Mutating a minibinder against the DNA-binding protein TubR

The starting design was a helical minibinder of 80 residues, modelled with its fourth helix lying across a largely hydrophobic, helical face of the Bacillus DNA-binding protein TubR. All structures and binding effects here were computed, and only experiments could confirm them.

Target sequence: MKLLSNISMSSSEIIDVLCENLNDGIWALRVLYAEGAMNKEKLWDYINQYHKDYQIENEKDYEGKKILPSRYALDIMTARLEGAGLISFKAIGRVRIYDVTDLGNVLIKELEKRVEKNN

Starting binder: DIIEKKLKKFLIPNGIDEEEAEKEIEKIMEAAEEGKYEELREELEKAFERPIEAAKDDEDAVIRLYLFRAAVYSFLTSNN

In silico complex, binder last:
Amino acid sequence: MKLLSNISMSSSEIIDVLCENLNDGIWALRVLYAEGAMNKEKLWDYINQYHKDYQIENEKDYEGKKILPSRYALDIMTARLEGAGLISFKAIGRVRIYDVTDLGNVLIKELEKRVEKNN
Amino acid sequence: DIIEKKLKKFLIPNGIDEEEAEKEIEKIMEAAEEGKYEELREELEKAFERPIEAAKDDEDAVIRLYLFRAAVYSFLTSNN
Repeated sequence: MKLLSNISMSSSEIIDVLCENLNDGIWALRVLYAEGAMNKEKLWDYINQYHKDYQIENEKDYEGKKILPSRYALDIMTARLEGAGLISFKAIGRVRIYDVTDLGNVLIKELEKRVEKNN
Repeated sequence: DIIEKKLKKFLIPNGIDEEEAEKEIEKIMEAAEEGKYEELREELEKAFERPIEAAKDDEDAVIRLYLFRAAVYSFLTSNN
């Protein structure tokens, strides 16, 4: 009995569920993929900046609201990504250095393929 | 719930009978409902150990298994 036949979702359906439920968390993957490993405070700043730049570049109504307006929002986003196995951190003293995992890399690369196809 | 049904269909063929699969799913769903997300992650890792080991020589299968596990986790923790 083949293991792949036991997953009743296509790869595309699996990725759809991930993107839908990670939502804004995809921005953390984009930042870490593009910039490399960084501490949590820097990650917070980069996520807000990447999202702001995207909104401005796409002529969206940017109201000045940050995608991560609080440390709590950052903590939830990173915890969910960690639990899904898409990011990880190394502790260096009291500092956590975050990076994308191999699985996170696979996901972000697949998302880039989808954008290229739709263009 | 559709994710719960798909998880059950996944677990039975991987050497777990229907009764054992239902018990494993119950643990997973209880951890999710109680917000015990570290426990949820651990239970999902346990449930996927055998299928991942069985597929280890098929890189595409392993990636799909990890993505499926991540999708289940992201769905079950999305109640925030």

Along the binder's helix 4, R64 hydrogen-bonded to the target backbone at L4, I7 and M9. Binder residues L67, F68, A70 and A71 covered the hydrophobic middle, and the helix's far end reached target N21 and R80. Helices 1 and 3 added contacts at the edges. Each design was made from the best one so far, its parent. Residues below are the binder's unless assigned to the target.

The first design was K6R/P51I/S74P. K6 had contacted target S8 and M9, P51 target L3, and S74 target L22 and R80. As a result of these mutations, much predicted affinity was lost. No reliable binding arrangement emerged, plausibly because proline, lacking a backbone amide hydrogen, disrupted helix 4.

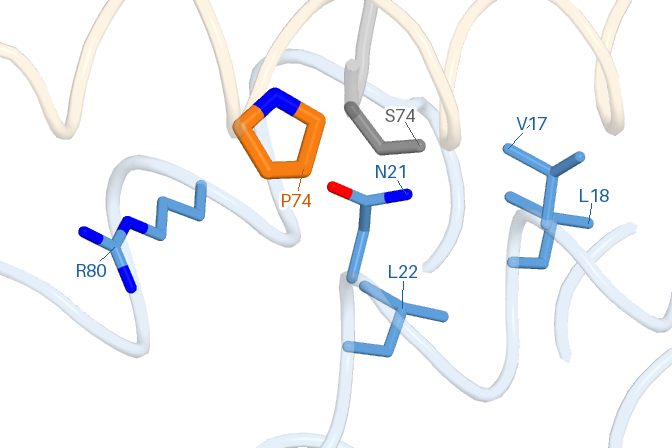
S74P is shown with the old side chain in gray, the new in orange, and target residues including L22 and R80 in blue. Here and below, any dashes link polar atoms that lie close in one sampled model; only those that persist from model to model count as bonds in the text.

P13N/R41Q/A70E changed the proline beside target N6, the arginine against target G83, and the alanine on target L18 and A84. It was likely very detrimental to binding relative to the parent. The binder could not be placed with confidence, perhaps because burying glutamate's charge against hydrophobic residues is costly.

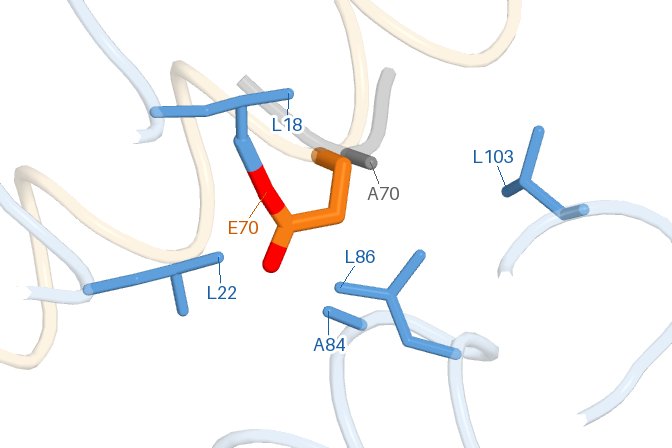
A70E is shown with target L18, A84 and L86.

In R41F/F68L/Y73A, position 41 changed along with two aromatics: F68, which lay on target I7, M9 and I14, and Y73, on target R80, G83 and A84. Carrying these, the binder formed a far weaker predicted interaction than the parent. It shifted, with L68 only grazing the target and A73 keeping just target A84. The smaller side chains probably left space the rings had filled.

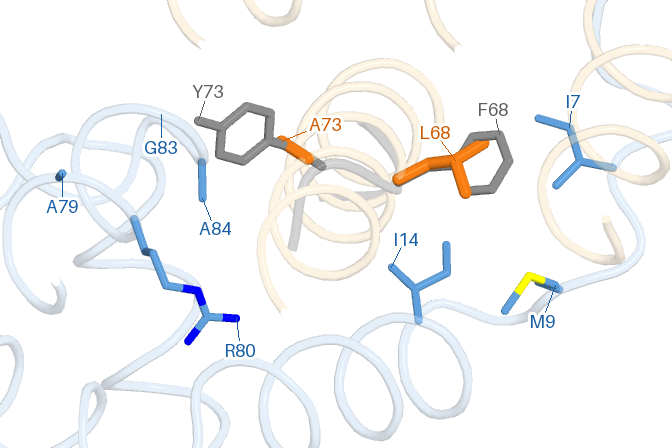
Y73A and F68L appear with target M9, I14, R80 and A84.

F10I/R41Q replaced residues resting on target I7 and G83, respectively, and predicted affinity fell. Both replacements kept those contacts, but F68 lost target I7 and M9, and K6 lost its bond to the target S8 backbone, suggesting an indirect cost.

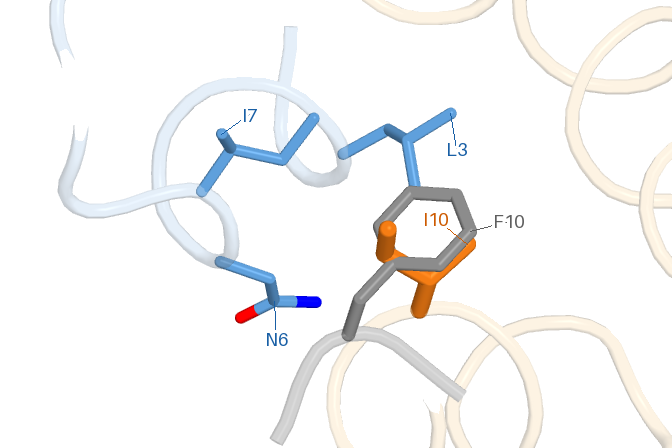
F10I is shown near target L3, N6 and I7.

A61Y/R64T/F68I altered the alanine on target L4, the backbone-binding arginine, and the ring over target M9 and I14. The set was predicted to harm binding severely. The binder moved, Y61 found no lasting partner, and I68 retained only target I14. Threonine was presumably too short to make arginine's hydrogen bonds.

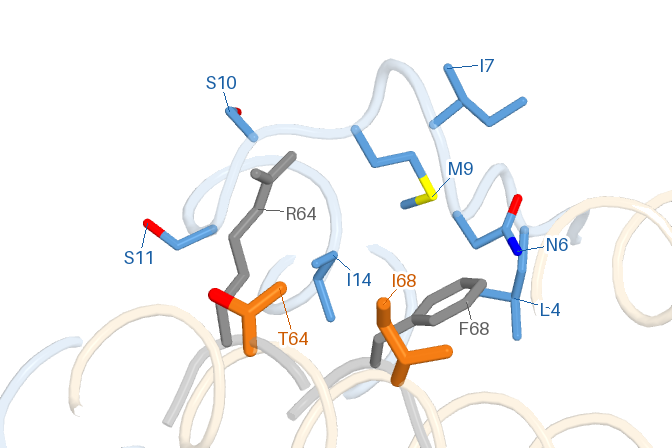
R64T and F68I appear with target L4, I7, M9 and I14.

L67Q/S74A changed the leucine against target L103 and the serine against target L22. The modelled interaction was far weaker than the parent's. A74 preserved serine's contacts, including the bond to target R80, which used the binder's backbone. Q67 merely brushed its hydrophobic surroundings, making this polar side chain the likelier cause.

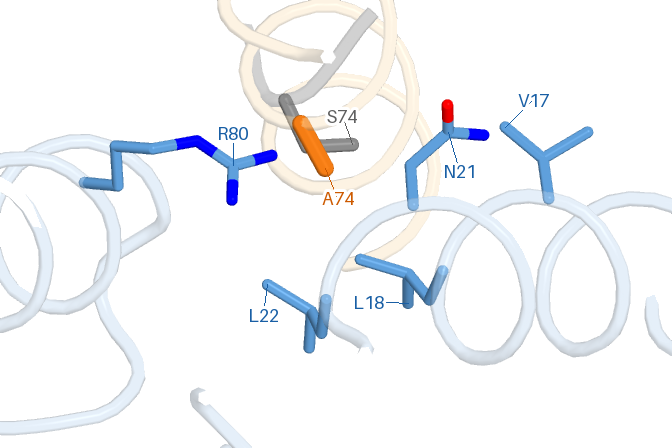
S74A is shown with target N21, L22 and R80.

R64Q/F68I/A71I revisited the arginine and ring that both contacted target I7, and added the alanine on target V17 and L18. Computed affinity dropped sharply. No dependable complex was found; branched isoleucine may have been too bulky at 71, although changing 64 and 68 had accompanied a large loss before.

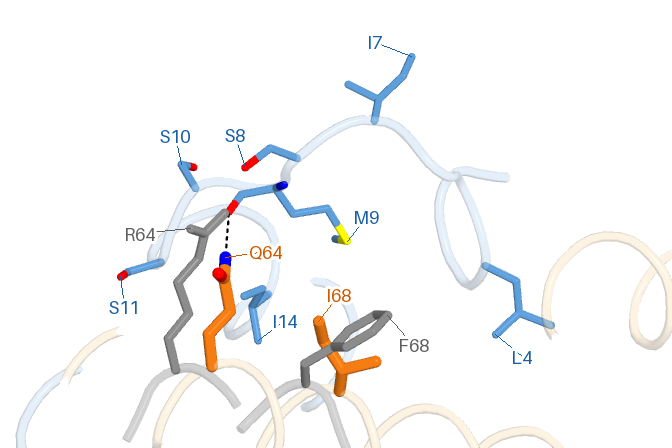
R64Q and F68I appear with target I7, M9 and I14.

In F10L/L67T/S78R, the original residues had touched target I7, L103 and N21, respectively, with S78 making a hydrogen bond. The combination was likely detrimental to binding. L10 added target L3, but T67 traded target L103 for I14, R78 made only glancing contact, and F68 lost target I7 and M9. Looser central packing may have been responsible.

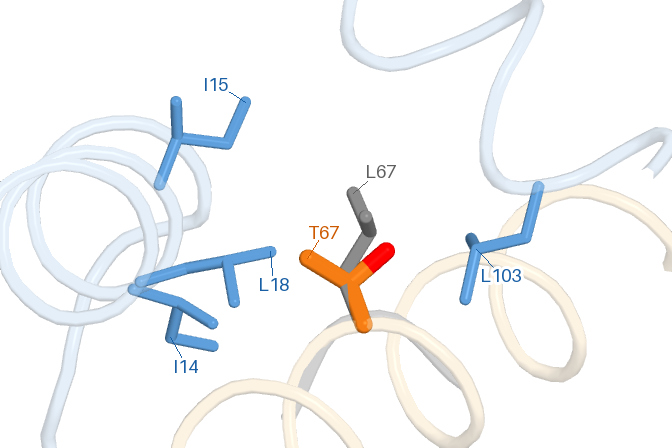
L67T is shown among target I14, I15, L18 and L103.

P13E/L67M/A71D changed residues that met target N6, target L103, and target V17 and L18, respectively. With these mutations, the binder was predicted to bind far more weakly than its parent. Its position became uncertain, plausibly because aspartate brought a charge onto the hydrophobic patch.

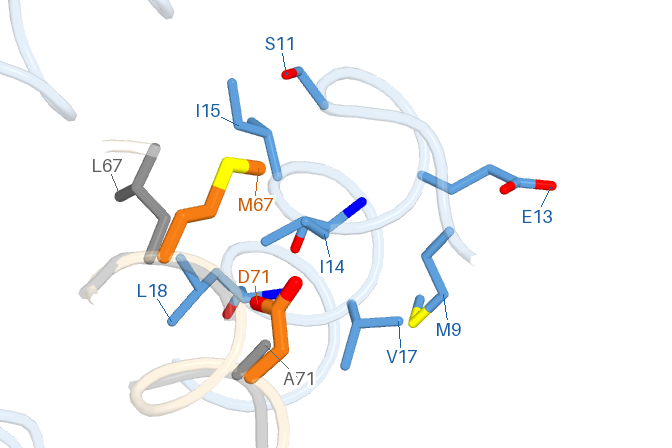
L67M and A71D are laid onto the parent's pose near target I14, V17 and L18.

P13N/L67F/S78W replaced the proline by target N6 and put aromatics at the positions touching target L103 and N21. The result was a large loss of predicted affinity. Both rings made broad contacts, yet A71 lost target V17 and L18, and S74 lost target L22. The added bulk may have propped the helix away from the target.

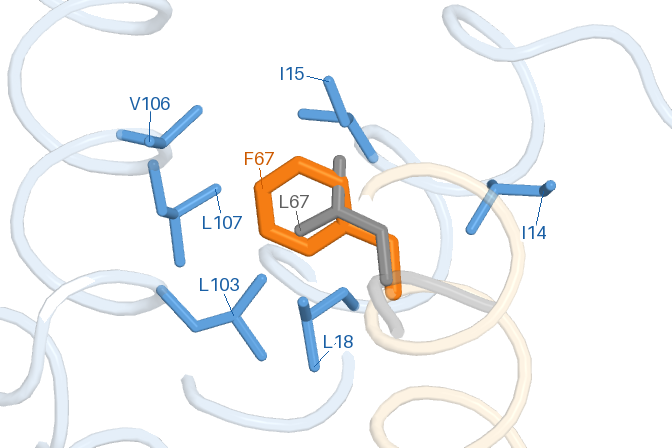
L67F is shown with target I15, L18, L103, V106 and L107.

Y66K/S74A/F75Y changed residues lying against target L103, L22 and N21, respectively. It was likely beneficial for binding, and it became the new parent. The replacements kept the same partners, so contacts did not explain the gain, though alanine favors helices more than serine does. S74A's presence here also strengthened the earlier suspicion of L67Q.

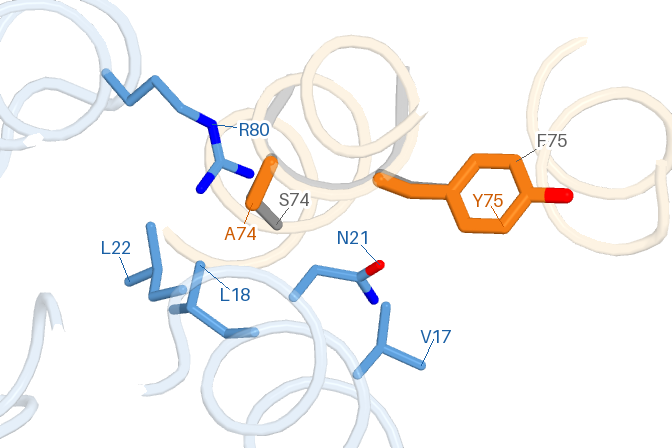
S74A and F75Y appear with target N21, L22 and R80.

On that parent, P13N/L65N/S78A altered the proline at target N6, the leucine on target I7, and the serine hydrogen-bonded to target N21. The binder formed a stronger predicted interaction, and these mutations were kept too. N13 and A78 stayed against their partners, while N65 scarcely reached target I7. R64 gained target I14 but lost its bonds to target I7 and M9. The contacts offered no clear reason; alanine may again have steadied the helix.

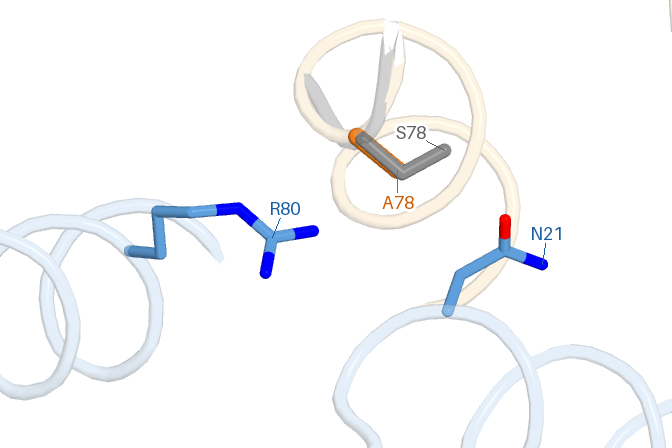
S78A is shown with target N21 and R80.

Next came I3M/R41A/A61L. I3 had grazed target M9 and V17, R41 had rested on target G83, and A61 by now had no steady partner. Predicted affinity was essentially neither gained nor lost, so the parent stayed. M3 reached target V17 and L61 target N6, while A41 largely let go of target G83, so gains and losses may have cancelled.

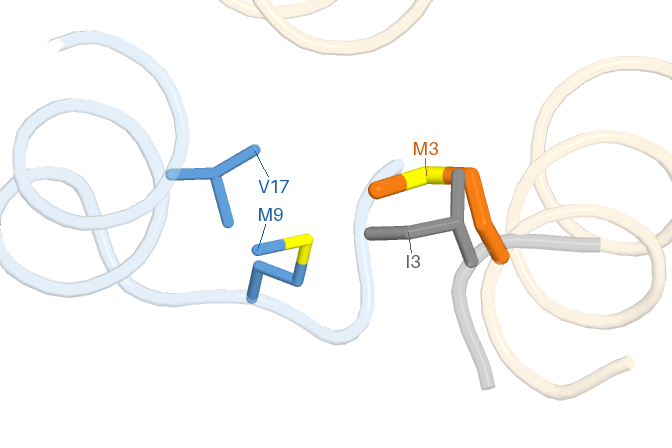
I3M is shown with target M9 and V17.

I3M/A70S paired the same mutation near target V17 with a change to the alanine on target A84. The pair likely benefited binding and was carried forward. M3 again met target V17, and S70 added a hydrogen bond to the backbone of target A84. A small hydroxyl apparently fitted where glutamate had not, though A70S was never tested alone.

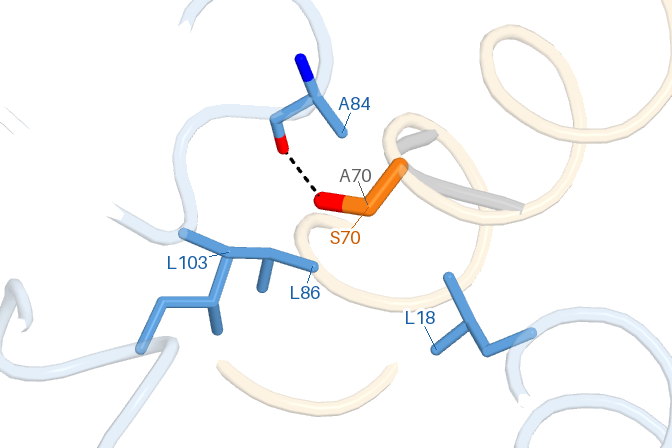
A70S is shown with target L18, A84 and L86.

In N14S/R50K/T77V, N14 had only brushed target N6, R50 had no consistent contact, and T77 had hydrogen-bonded to target R80. The modelled interaction was stronger, and this design became the parent. S14 and K50 had no stable partners, while V77 lay against target R80, whose long side chain offers nonpolar surface. N79 bonded to target N21 and R64 regained the target M9 backbone, perhaps outweighing K6's lost bonds to target S8.

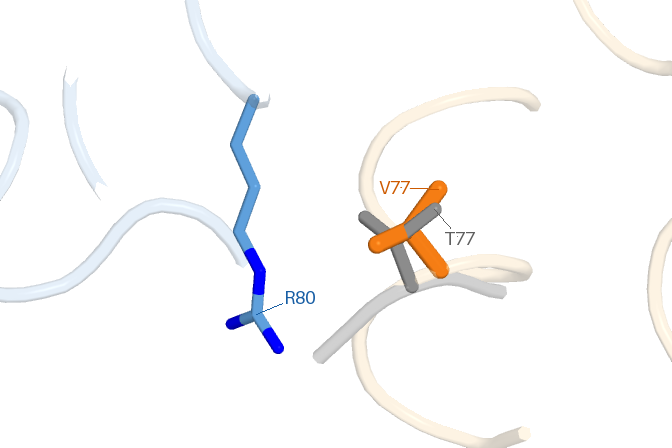
T77V is shown beside target R80.

K9R/L67K/A74V changed a lysine with no regular partner, the leucine on target L103, and the alanine on target L22. Much of the computed affinity was lost, and no convincing placement remained. A charge among hydrophobic residues at 67, or a branched side chain crowding 74, could each have explained it.

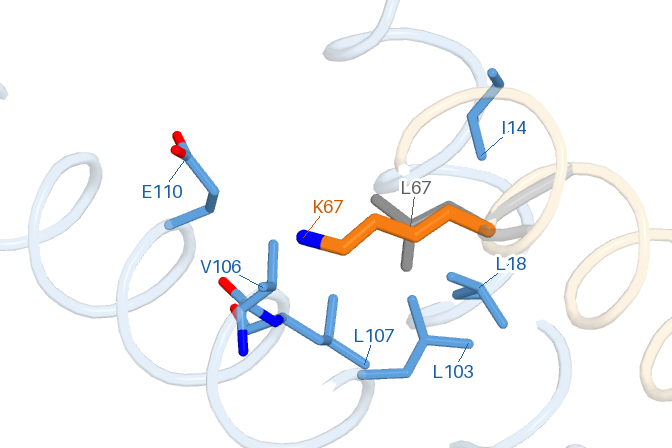
L67K is laid onto the parent's pose near target L18, L103 and V106.

R41N/F68W/N79Q replaced an arginine now just skimming target G83, the ring on target M9 and I14, and the asparagine bonded to target N21. It was likely highly detrimental to binding. N41 bonded to the target G83 backbone and W68 kept its partners, but the bonds to target N21 and M9 disappeared. The larger ring may have disturbed neighboring R64, and glutamine may have been too long at 79.

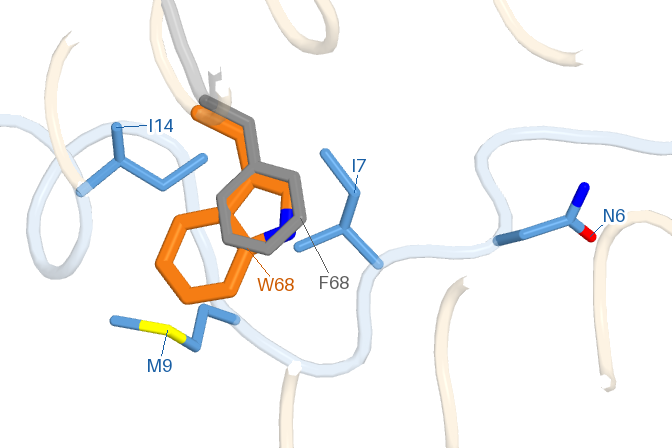
F68W is shown with target I7, M9 and I14.

R41Y/L67I/A71I changed the arginine near target G83, the leucine on target L103, and the alanine on target V17 and L18. Carrying these, the binder had a far weaker predicted interaction than the parent. It had no well-defined position, as in the other designs that enlarged A71, suggesting little room there.

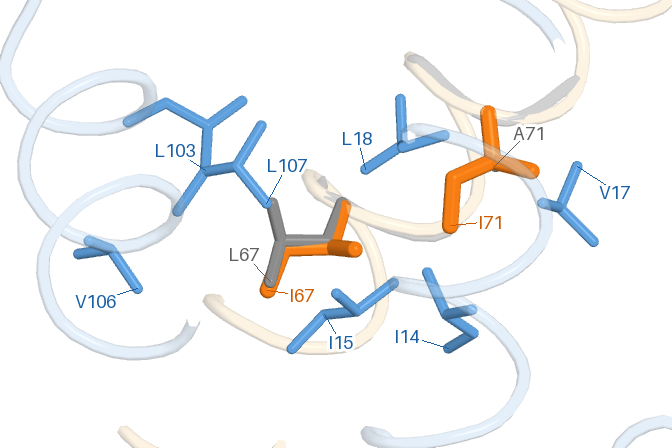
A71I and L67I are laid onto the parent's pose near target V17, L18 and L103.

The best design was therefore the one that added N14S/R50K/T77V to Y66K/S74A/F75Y, P13N/L65N/S78A and I3M/A70S. It was predicted to bind far better than the start, with a confidently modelled interface.

Final binder: DIMEKKLKKFLINSGIDEEEAEKEIEKIMEAAEEGKYEELREELEKAFEKPIEAAKDDEDAVIRNKLFRSAVYAYLVANN

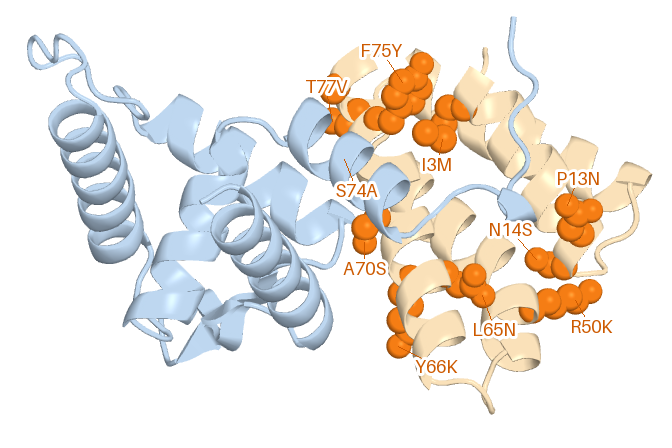
The final complex shows the target in pale blue, the binder in pale orange, and side chains differing from the start as orange spheres.

For this face of TubR, the predictions favored a closely seated helix 4, with leucine at 67 against target L103, phenylalanine at 68 on target M9 and I14, and arginine at 64 reaching the target backbone. Every design altering one of these fared worse, though mutations always came in groups, so individual roles remained inferences. Small residues were favored where the helix lay close: serine at 70 bonding to target A84, alanine at 71 on target V17 and L18, and alanine at 74 on target L22.

Around that core, the predictions favored a design with M3 on target V17, Y73 over target G83 and A84, V77 against target R80, and Y75, A78 and N79 around target N21. They disfavored designs with charges at 67, 70 or 71, proline or valine at 74, or extra bulk in the center, even when it added contacts.